The starting design was a 65-residue minibinder, modelled against a VapC family toxin from a type II toxin-antitoxin system of Pleomorphomonadaceae.

Target sequence: MRLVADCSIVTALCLGEDAPQFRASIDAFRAVMMTATVFVPSLWPTELANAIVNAERRHRVEPSDRERLVEDGFAMSPVVEEALDRDGLLRLMALATRHGLTVYDALYVDLALRTGSVLASLDGAMLRAARKEGIAVLGDPA

Starting design: GKEEKEAKKKAIIKEFTEIFNNASAEINEMIKEAAGDSKELKELKEYLKIVEKNFKMLIAVTKRH

The binder lay with two helices against the target. Phe16, Ile19 and Phe20 in its first helix, and Val51, Asn54, Phe55 and Leu58 in its second, gathered around target Met34. Further along, binder Arg64 formed a salt bridge with target Asp72, and the terminal His65 hydrogen-bonded to the backbone of target Cys14.

All structures and binding outcomes here were computed, and none was measured experimentally. Each trial made substitutions in the parent sequence, meaning the best binder up to that point.

In the first trial, predicted binding by the Ile19Phe/Met57Asn variant trailed far behind that of the parent sequence. Ile19 had rested on target Met34, and Met57 on target Met33, Asp72 and Ala75. The variant could not be placed reliably, so added bulk at one position and lost hydrophobic surface at the other were both possible causes.

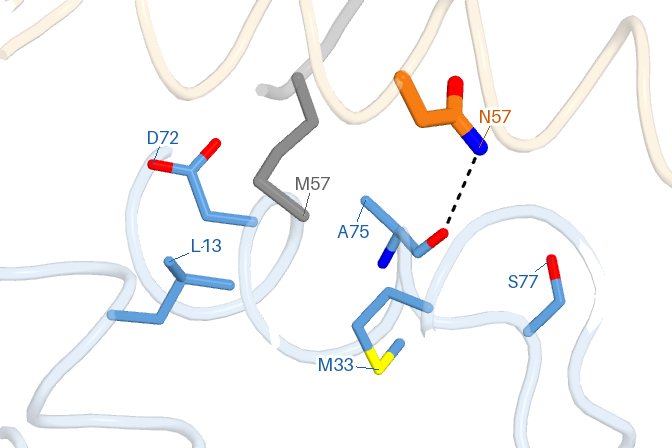
Met57Asn near target Met33, Asp72 and Ala75, with the old side chain gray, the new one orange and target residues blue. Here and below, any dashes link polar atoms that lie close in one sampled model; only those that persist from model to model count as bonds in the text.

Phe55Ile was examined next, and the result was a large predicted loss. Phe55 had packed against target Met34, and no dependable pose emerged without it. Hydrophobicity alone was evidently insufficient, perhaps because branched isoleucine lacks the reach and flat face of the ring.

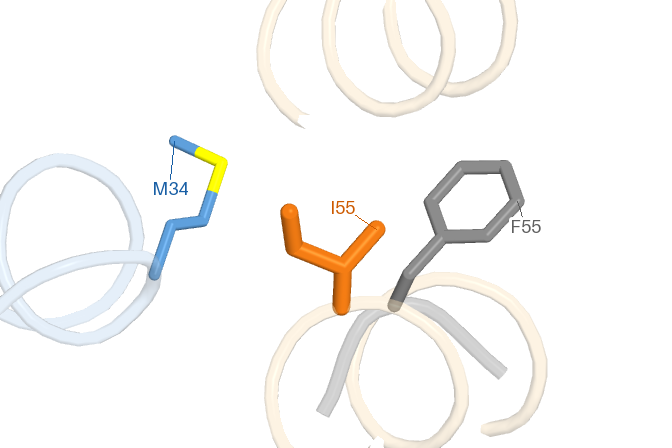
Phe55Ile beside target Met34.

Incorporating Tyr47Thr and Phe55Tyr was predicted to reduce affinity sharply, and left the binding mode uncertain. Threonine was probably too short to keep the hydrogen bond from Tyr47 to the backbone of target Thr35, while the new tyrosine brought a hydroxyl into the nonpolar cluster around target Met34. Their effects could not be separated.

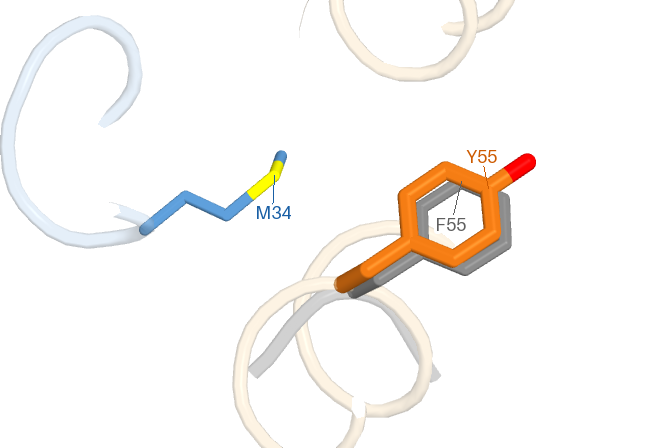
Phe55Tyr beside target Met34.

Asn54Asp with Leu58Lys amounted to a heavy loss for modelled binding, with no trustworthy pose. Asn54 had hydrogen-bonded to the backbone of target Met34 and Met76, and Leu58 had lain against target Leu13, Met33 and Met34. Aspartate cannot donate hydrogen bonds as an amide does, and lysine is costly to bury, so either could have been responsible.

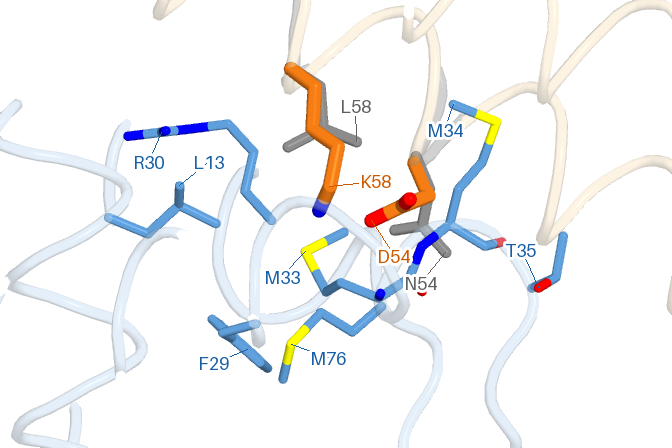
Leu58Lys and Asn54Asp, laid onto the earlier design's pose, near target Leu13, Met33, Met34 and Met76.

The pair Lys53Arg and His65Asn outperformed the parent sequence in predicted binding. Arg53 kept the contact with target Ala75 and added a hydrogen bond to target Ser77. Asn65 preserved the bond to the backbone of target Cys14 and the contact with Gly16, but not that with Leu15. The added bond was a plausible source of the gain, although neither substitution was tested alone. Both were carried forward.

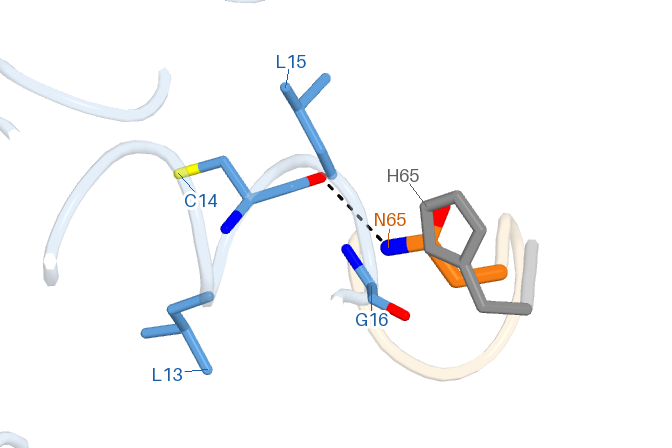
His65Asn beside target Cys14, Leu15 and Gly16.

After Leu58Asn, computed binding moved downward. Leucine had packed on target Met33 and Met34, whereas asparagine only grazed target Leu13, Arg30 and Met33. Binder Val51 also lost contact with target Thr35, and binder Asn54 its bond to the Met34 backbone. This suggested that leucine's nonpolar packing helped seat the surrounding helix.

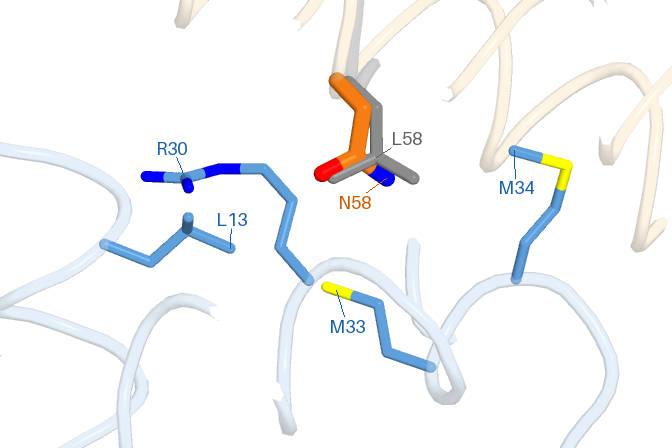
Leu58Asn among target Leu13, Arg30, Met33 and Met34.

Predicted binding by the Val51Ile/Asn54Asp variant fell far below that of the parent sequence, and no reliable complex was obtained. Isoleucine enlarged a side chain that had already touched target Met34 and Thr35. Aspartate, as before, may have been unable to satisfy the backbone carbonyls near position 54, but again it was not the only substitution.

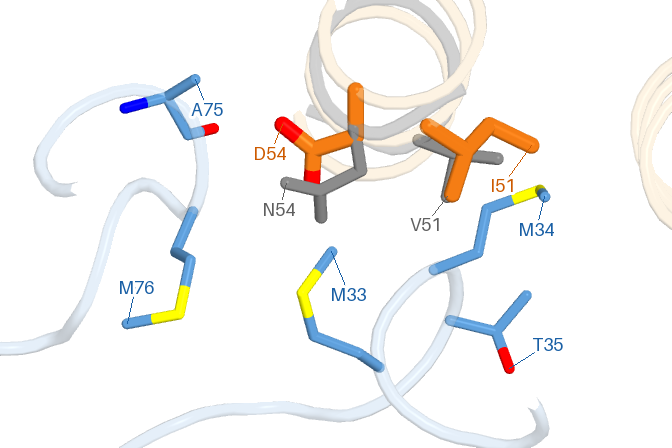
Asn54Asp and Val51Ile, laid onto the earlier design's pose, near target Met34, Thr35 and Met76.

For Phe16Tyr with Leu58Tyr, the result was a large predicted loss. Tyr16 gained a hydrogen bond to target Arg30, while Tyr58 lay on target Leu13 and Met33 but no longer on Met34. Binder Ile12 and Ile19 picked up contacts with target Arg30 and Ala31, respectively, but binder Asn54 and Met57 both lost target Met33. The added bulk may have displaced the second helix.

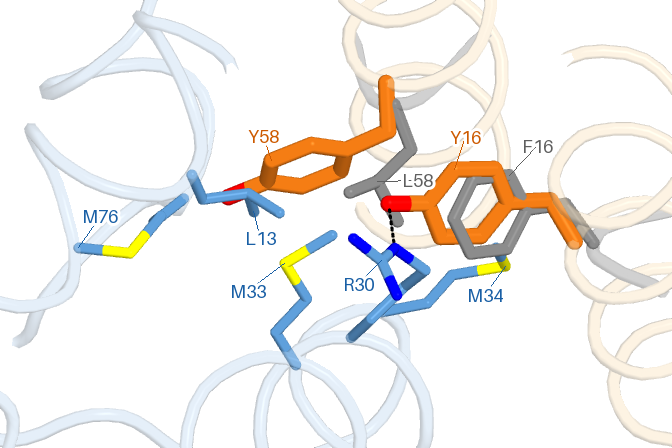
Leu58Tyr and Phe16Tyr near target Leu13, Arg30, Met33 and Met34.

Introducing Asn54Trp and Arg64Asn was predicted to lower affinity greatly, and the variant had no well-defined pose. The pair put a large ring where a small amide had bonded to the backbone of target Met34, and it removed the charge that had paired with target Asp72. Either could have contributed.

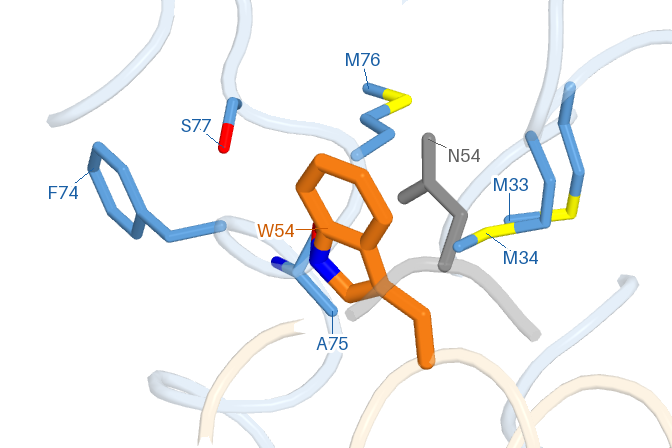
Asn54Trp near target Met33, Met34, Met76 and Ser77.

Asn54Arg was a large gain for modelled binding. Asparagine had bonded only to the backbone of target Met34. Arginine bonded to the backbone of target Met33, Met34, Ala36 and Met76 and kept the packing against the methionines, although binder Val51 lost target Thr35. Helix ends and loops often expose carbonyl oxygens, and the long, donor-rich arginine side chain appeared well suited to bridging them here. The substitution joined the parent sequence.

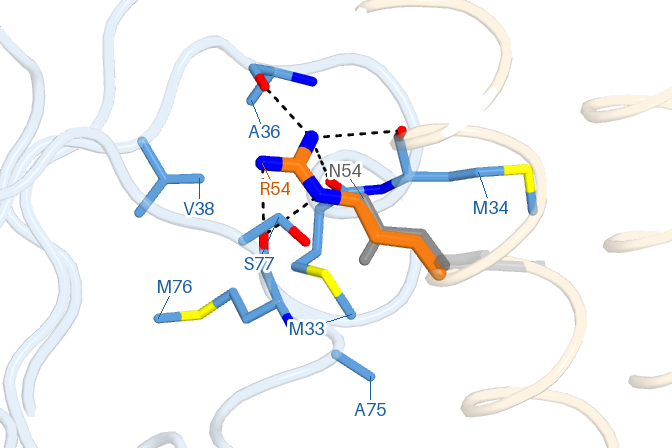
Asn54Arg among target Met33, Met34, Ala36 and Met76.

Arg54Phe underperformed the parent sequence by a wide margin in the prediction, and yielded no credible pose. A phenyl ring can pack against methionine but offers no hydrogen bonds to the target backbone. This implied that polar bonding mattered more at this position than hydrophobic bulk.

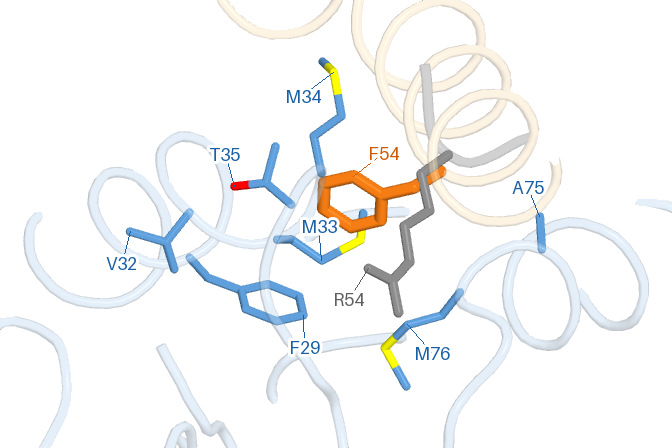
Arg54Phe, laid onto the earlier design's pose, near target Met33, Met34 and Met76.

With Phe16Tyr and Asn65Asp, computed binding moved neither clearly up nor down, and the parent sequence was retained. Tyr16 kept the packing on target Arg30 and Met34 and added a bond to Arg30. Binder Asp65 lost the bond to target Cys14 and only brushed target Gly16. The effects may have cancelled or both been small. The apparent tolerance of Tyr16 pointed to Leu58Tyr as the likelier cause of the earlier loss.

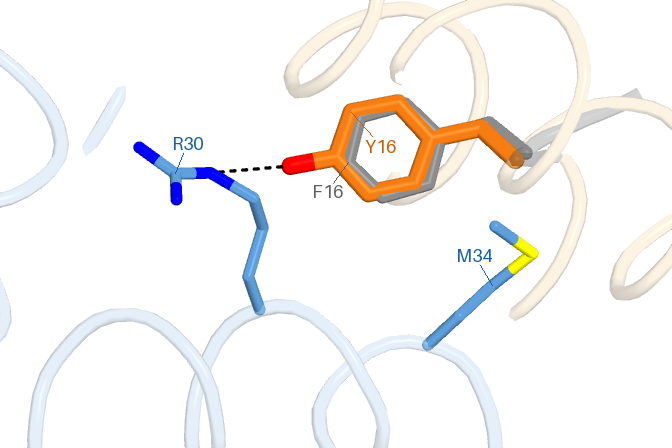
Phe16Tyr beside target Arg30 and Met34.

Predicted binding by the Glu15Gln/Phe16Leu variant surpassed that of the parent sequence. Leu16 packed on target Arg30 and Met34, as phenylalanine had. Gln15 lightly touched target Ala31, whereas glutamate had made no lasting contact. These small differences did not explain the gain or show which substitution produced it. Both were carried forward.

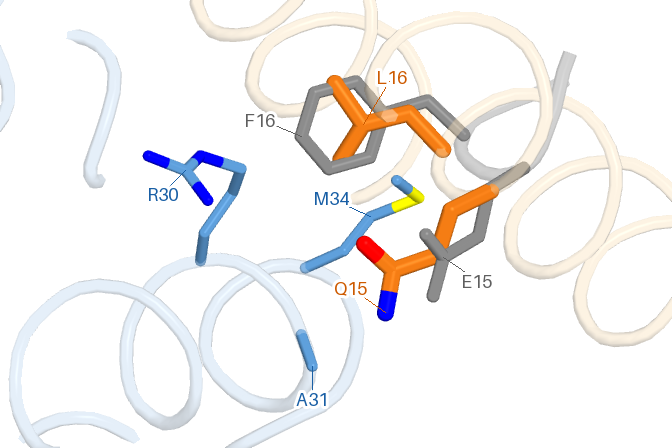
Phe16Leu and Glu15Gln near target Arg30, Ala31 and Met34.

When Phe55Asn and Asn65Lys were examined together, the result was a steep predicted loss, with no dependable placement. The pair removed both the ring against target Met34 and the amide bonded to target Cys14. Given the result for Phe55Ile alone, losing the ring could have been sufficient.

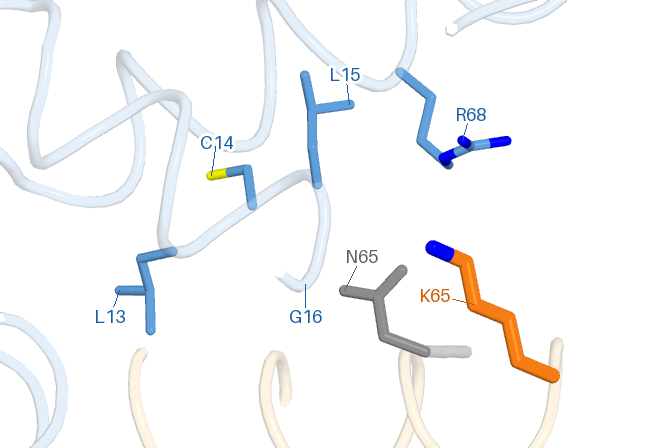
Asn65Lys, laid onto the earlier design's pose, near target Cys14, Gly16 and Arg68.

Incorporating Tyr47Met and Met57Arg was predicted to weaken binding severely. Met47 made no lasting contact, forfeiting the bond to target Thr35. Arg57 touched target Asp72 and Ala75, as methionine had, but formed no salt bridge. Binder Arg53 lost target Ala75, and binder Arg54 lost both its packing on target Met33 and a bond to the Ser77 backbone that was present in the parent sequence. The disturbance thus appeared to spread along the helix.

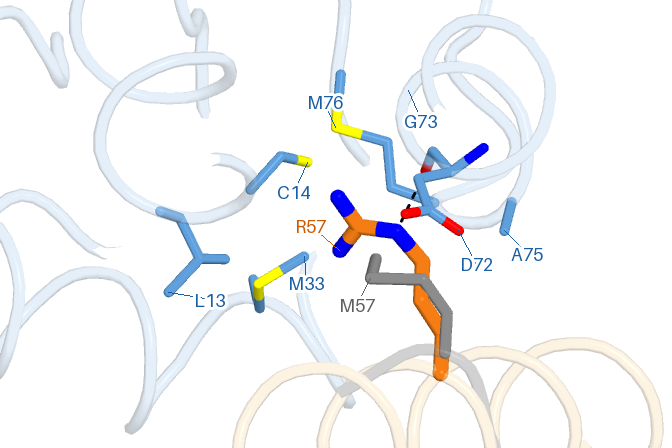
Met57Arg near target Met33, Asp72 and Ala75.

Lys8Asn with Leu58Arg was a major loss for modelled binding. Lys8 had only skimmed target Arg23, and Asn8 made no persistent contact. Arg58 touched target Leu13 and Met33 but left Met34 and sat near the like charge of target Arg30, while binder Arg54 lost its bond to target Ser77. Position 58 seemed the likelier cause, since every replacement of its leucine had accompanied a predicted loss.

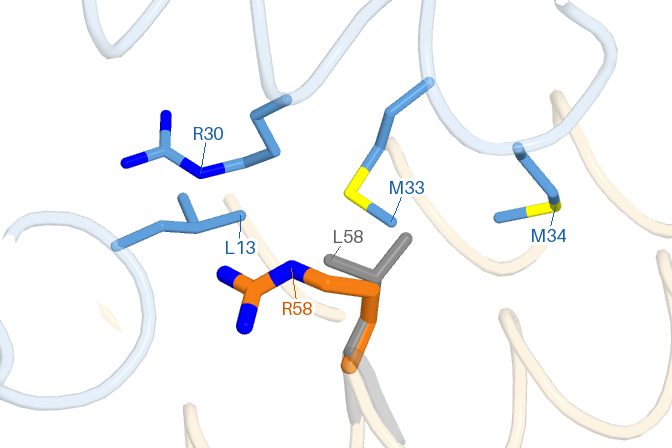
Leu58Arg among target Leu13, Arg30, Met33 and Met34.

Ala23Leu with Arg64Tyr underperformed the parent sequence in predicted binding. Leu23 packed on target Thr35, which alanine had hardly reached, but binder Tyr47 lost its bond there, possibly through crowding. Tyr64 kept contact with target Arg68 and removed the like-charge pairing with it, yet gave up the salt bridge to target Asp72. Binder Arg54 also lost its packing on target Met33 and its bond to Ser77.

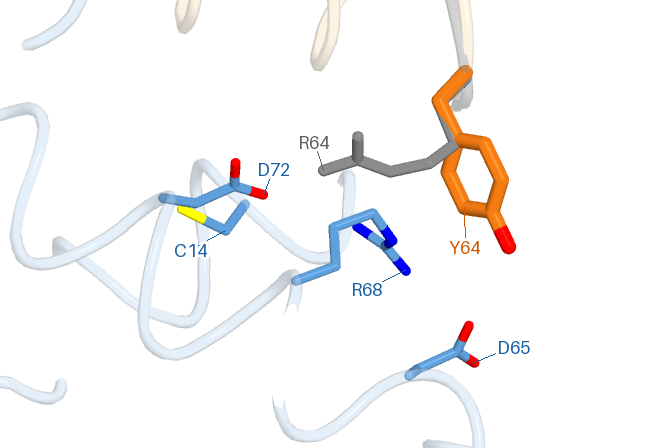
Arg64Tyr near target Arg68 and Asp72.

After Val61Lys and Asn65Ser, computed binding moved downward. Lys61 kept valine's contact with target Cys14, bonded to its backbone and formed a salt bridge with target Asp72, but lay close to the positive target Arg68. Ser65 made no stable contact, and binder Arg54 again lost its bond to target Ser77. The new polar contacts apparently did not offset these costs.

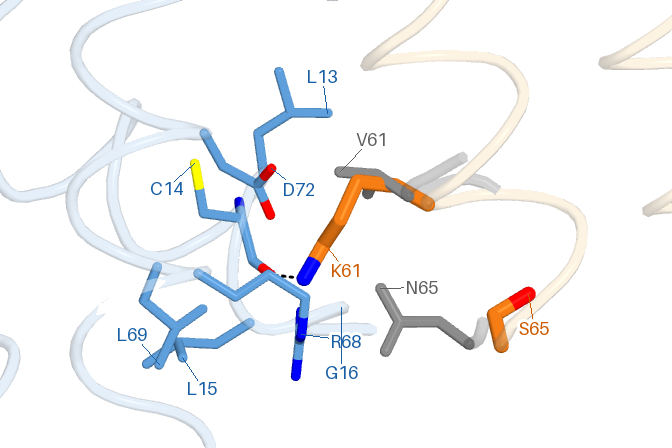
Val61Lys and Asn65Ser near target Cys14, Gly16, Arg68 and Asp72.

The best design overall carried Glu15Gln, Phe16Leu, Lys53Arg, Asn54Arg and His65Asn. Its interface was modelled with confidence, and its predicted binding was far better than that of the starting design.

Final design: GKEEKEAKKKAIIKQLTEIFNNASAEINEMIKEAAGDSKELKELKEYLKIVERRFKMLIAVTKRN

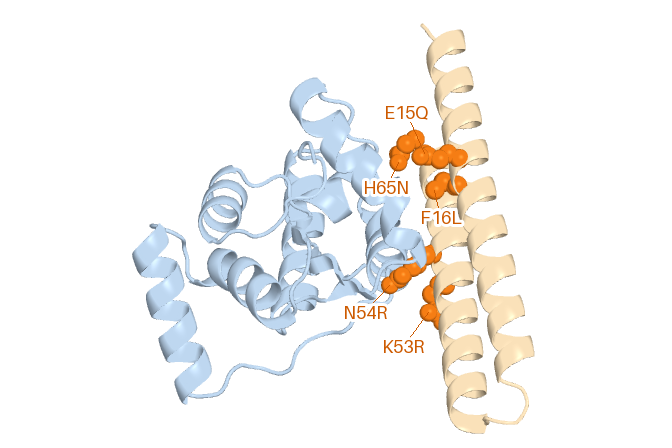
The final complex, with the target pale blue, the binder pale orange and side chains that differ from the start as orange spheres.

The predictions favored a close-fitting nonpolar cluster around target Met33 and Met34, supplied by binder Leu16, Ile19, Phe20, Val51, Phe55 and Leu58. The evidence was firmest for phenylalanine at 55 and leucine at 58, whereas position 16 accepted aliphatic or aromatic side chains. Beside this cluster, they favored a long hydrogen-bond donor at 54, where arginine reached the backbone of target Met33, Met34, Ala36, Met76 and Ser77 and gave the clearest single gain.

On the weaker evidence of paired substitutions, the predictions also favored binder Tyr47 for the backbone of target Thr35, Arg53 for target Ser77, Met57 against target Asp72 and Ala75, Val61 and Asn65 at target Cys14, and Arg64 opposite target Asp72. They disfavored acidic or aromatic residues at 54, polar, charged or bulkier residues at 58, and loss of the phenylalanine at 55. New contacts elsewhere did not improve predicted binding when the bonding of Arg54 was disturbed.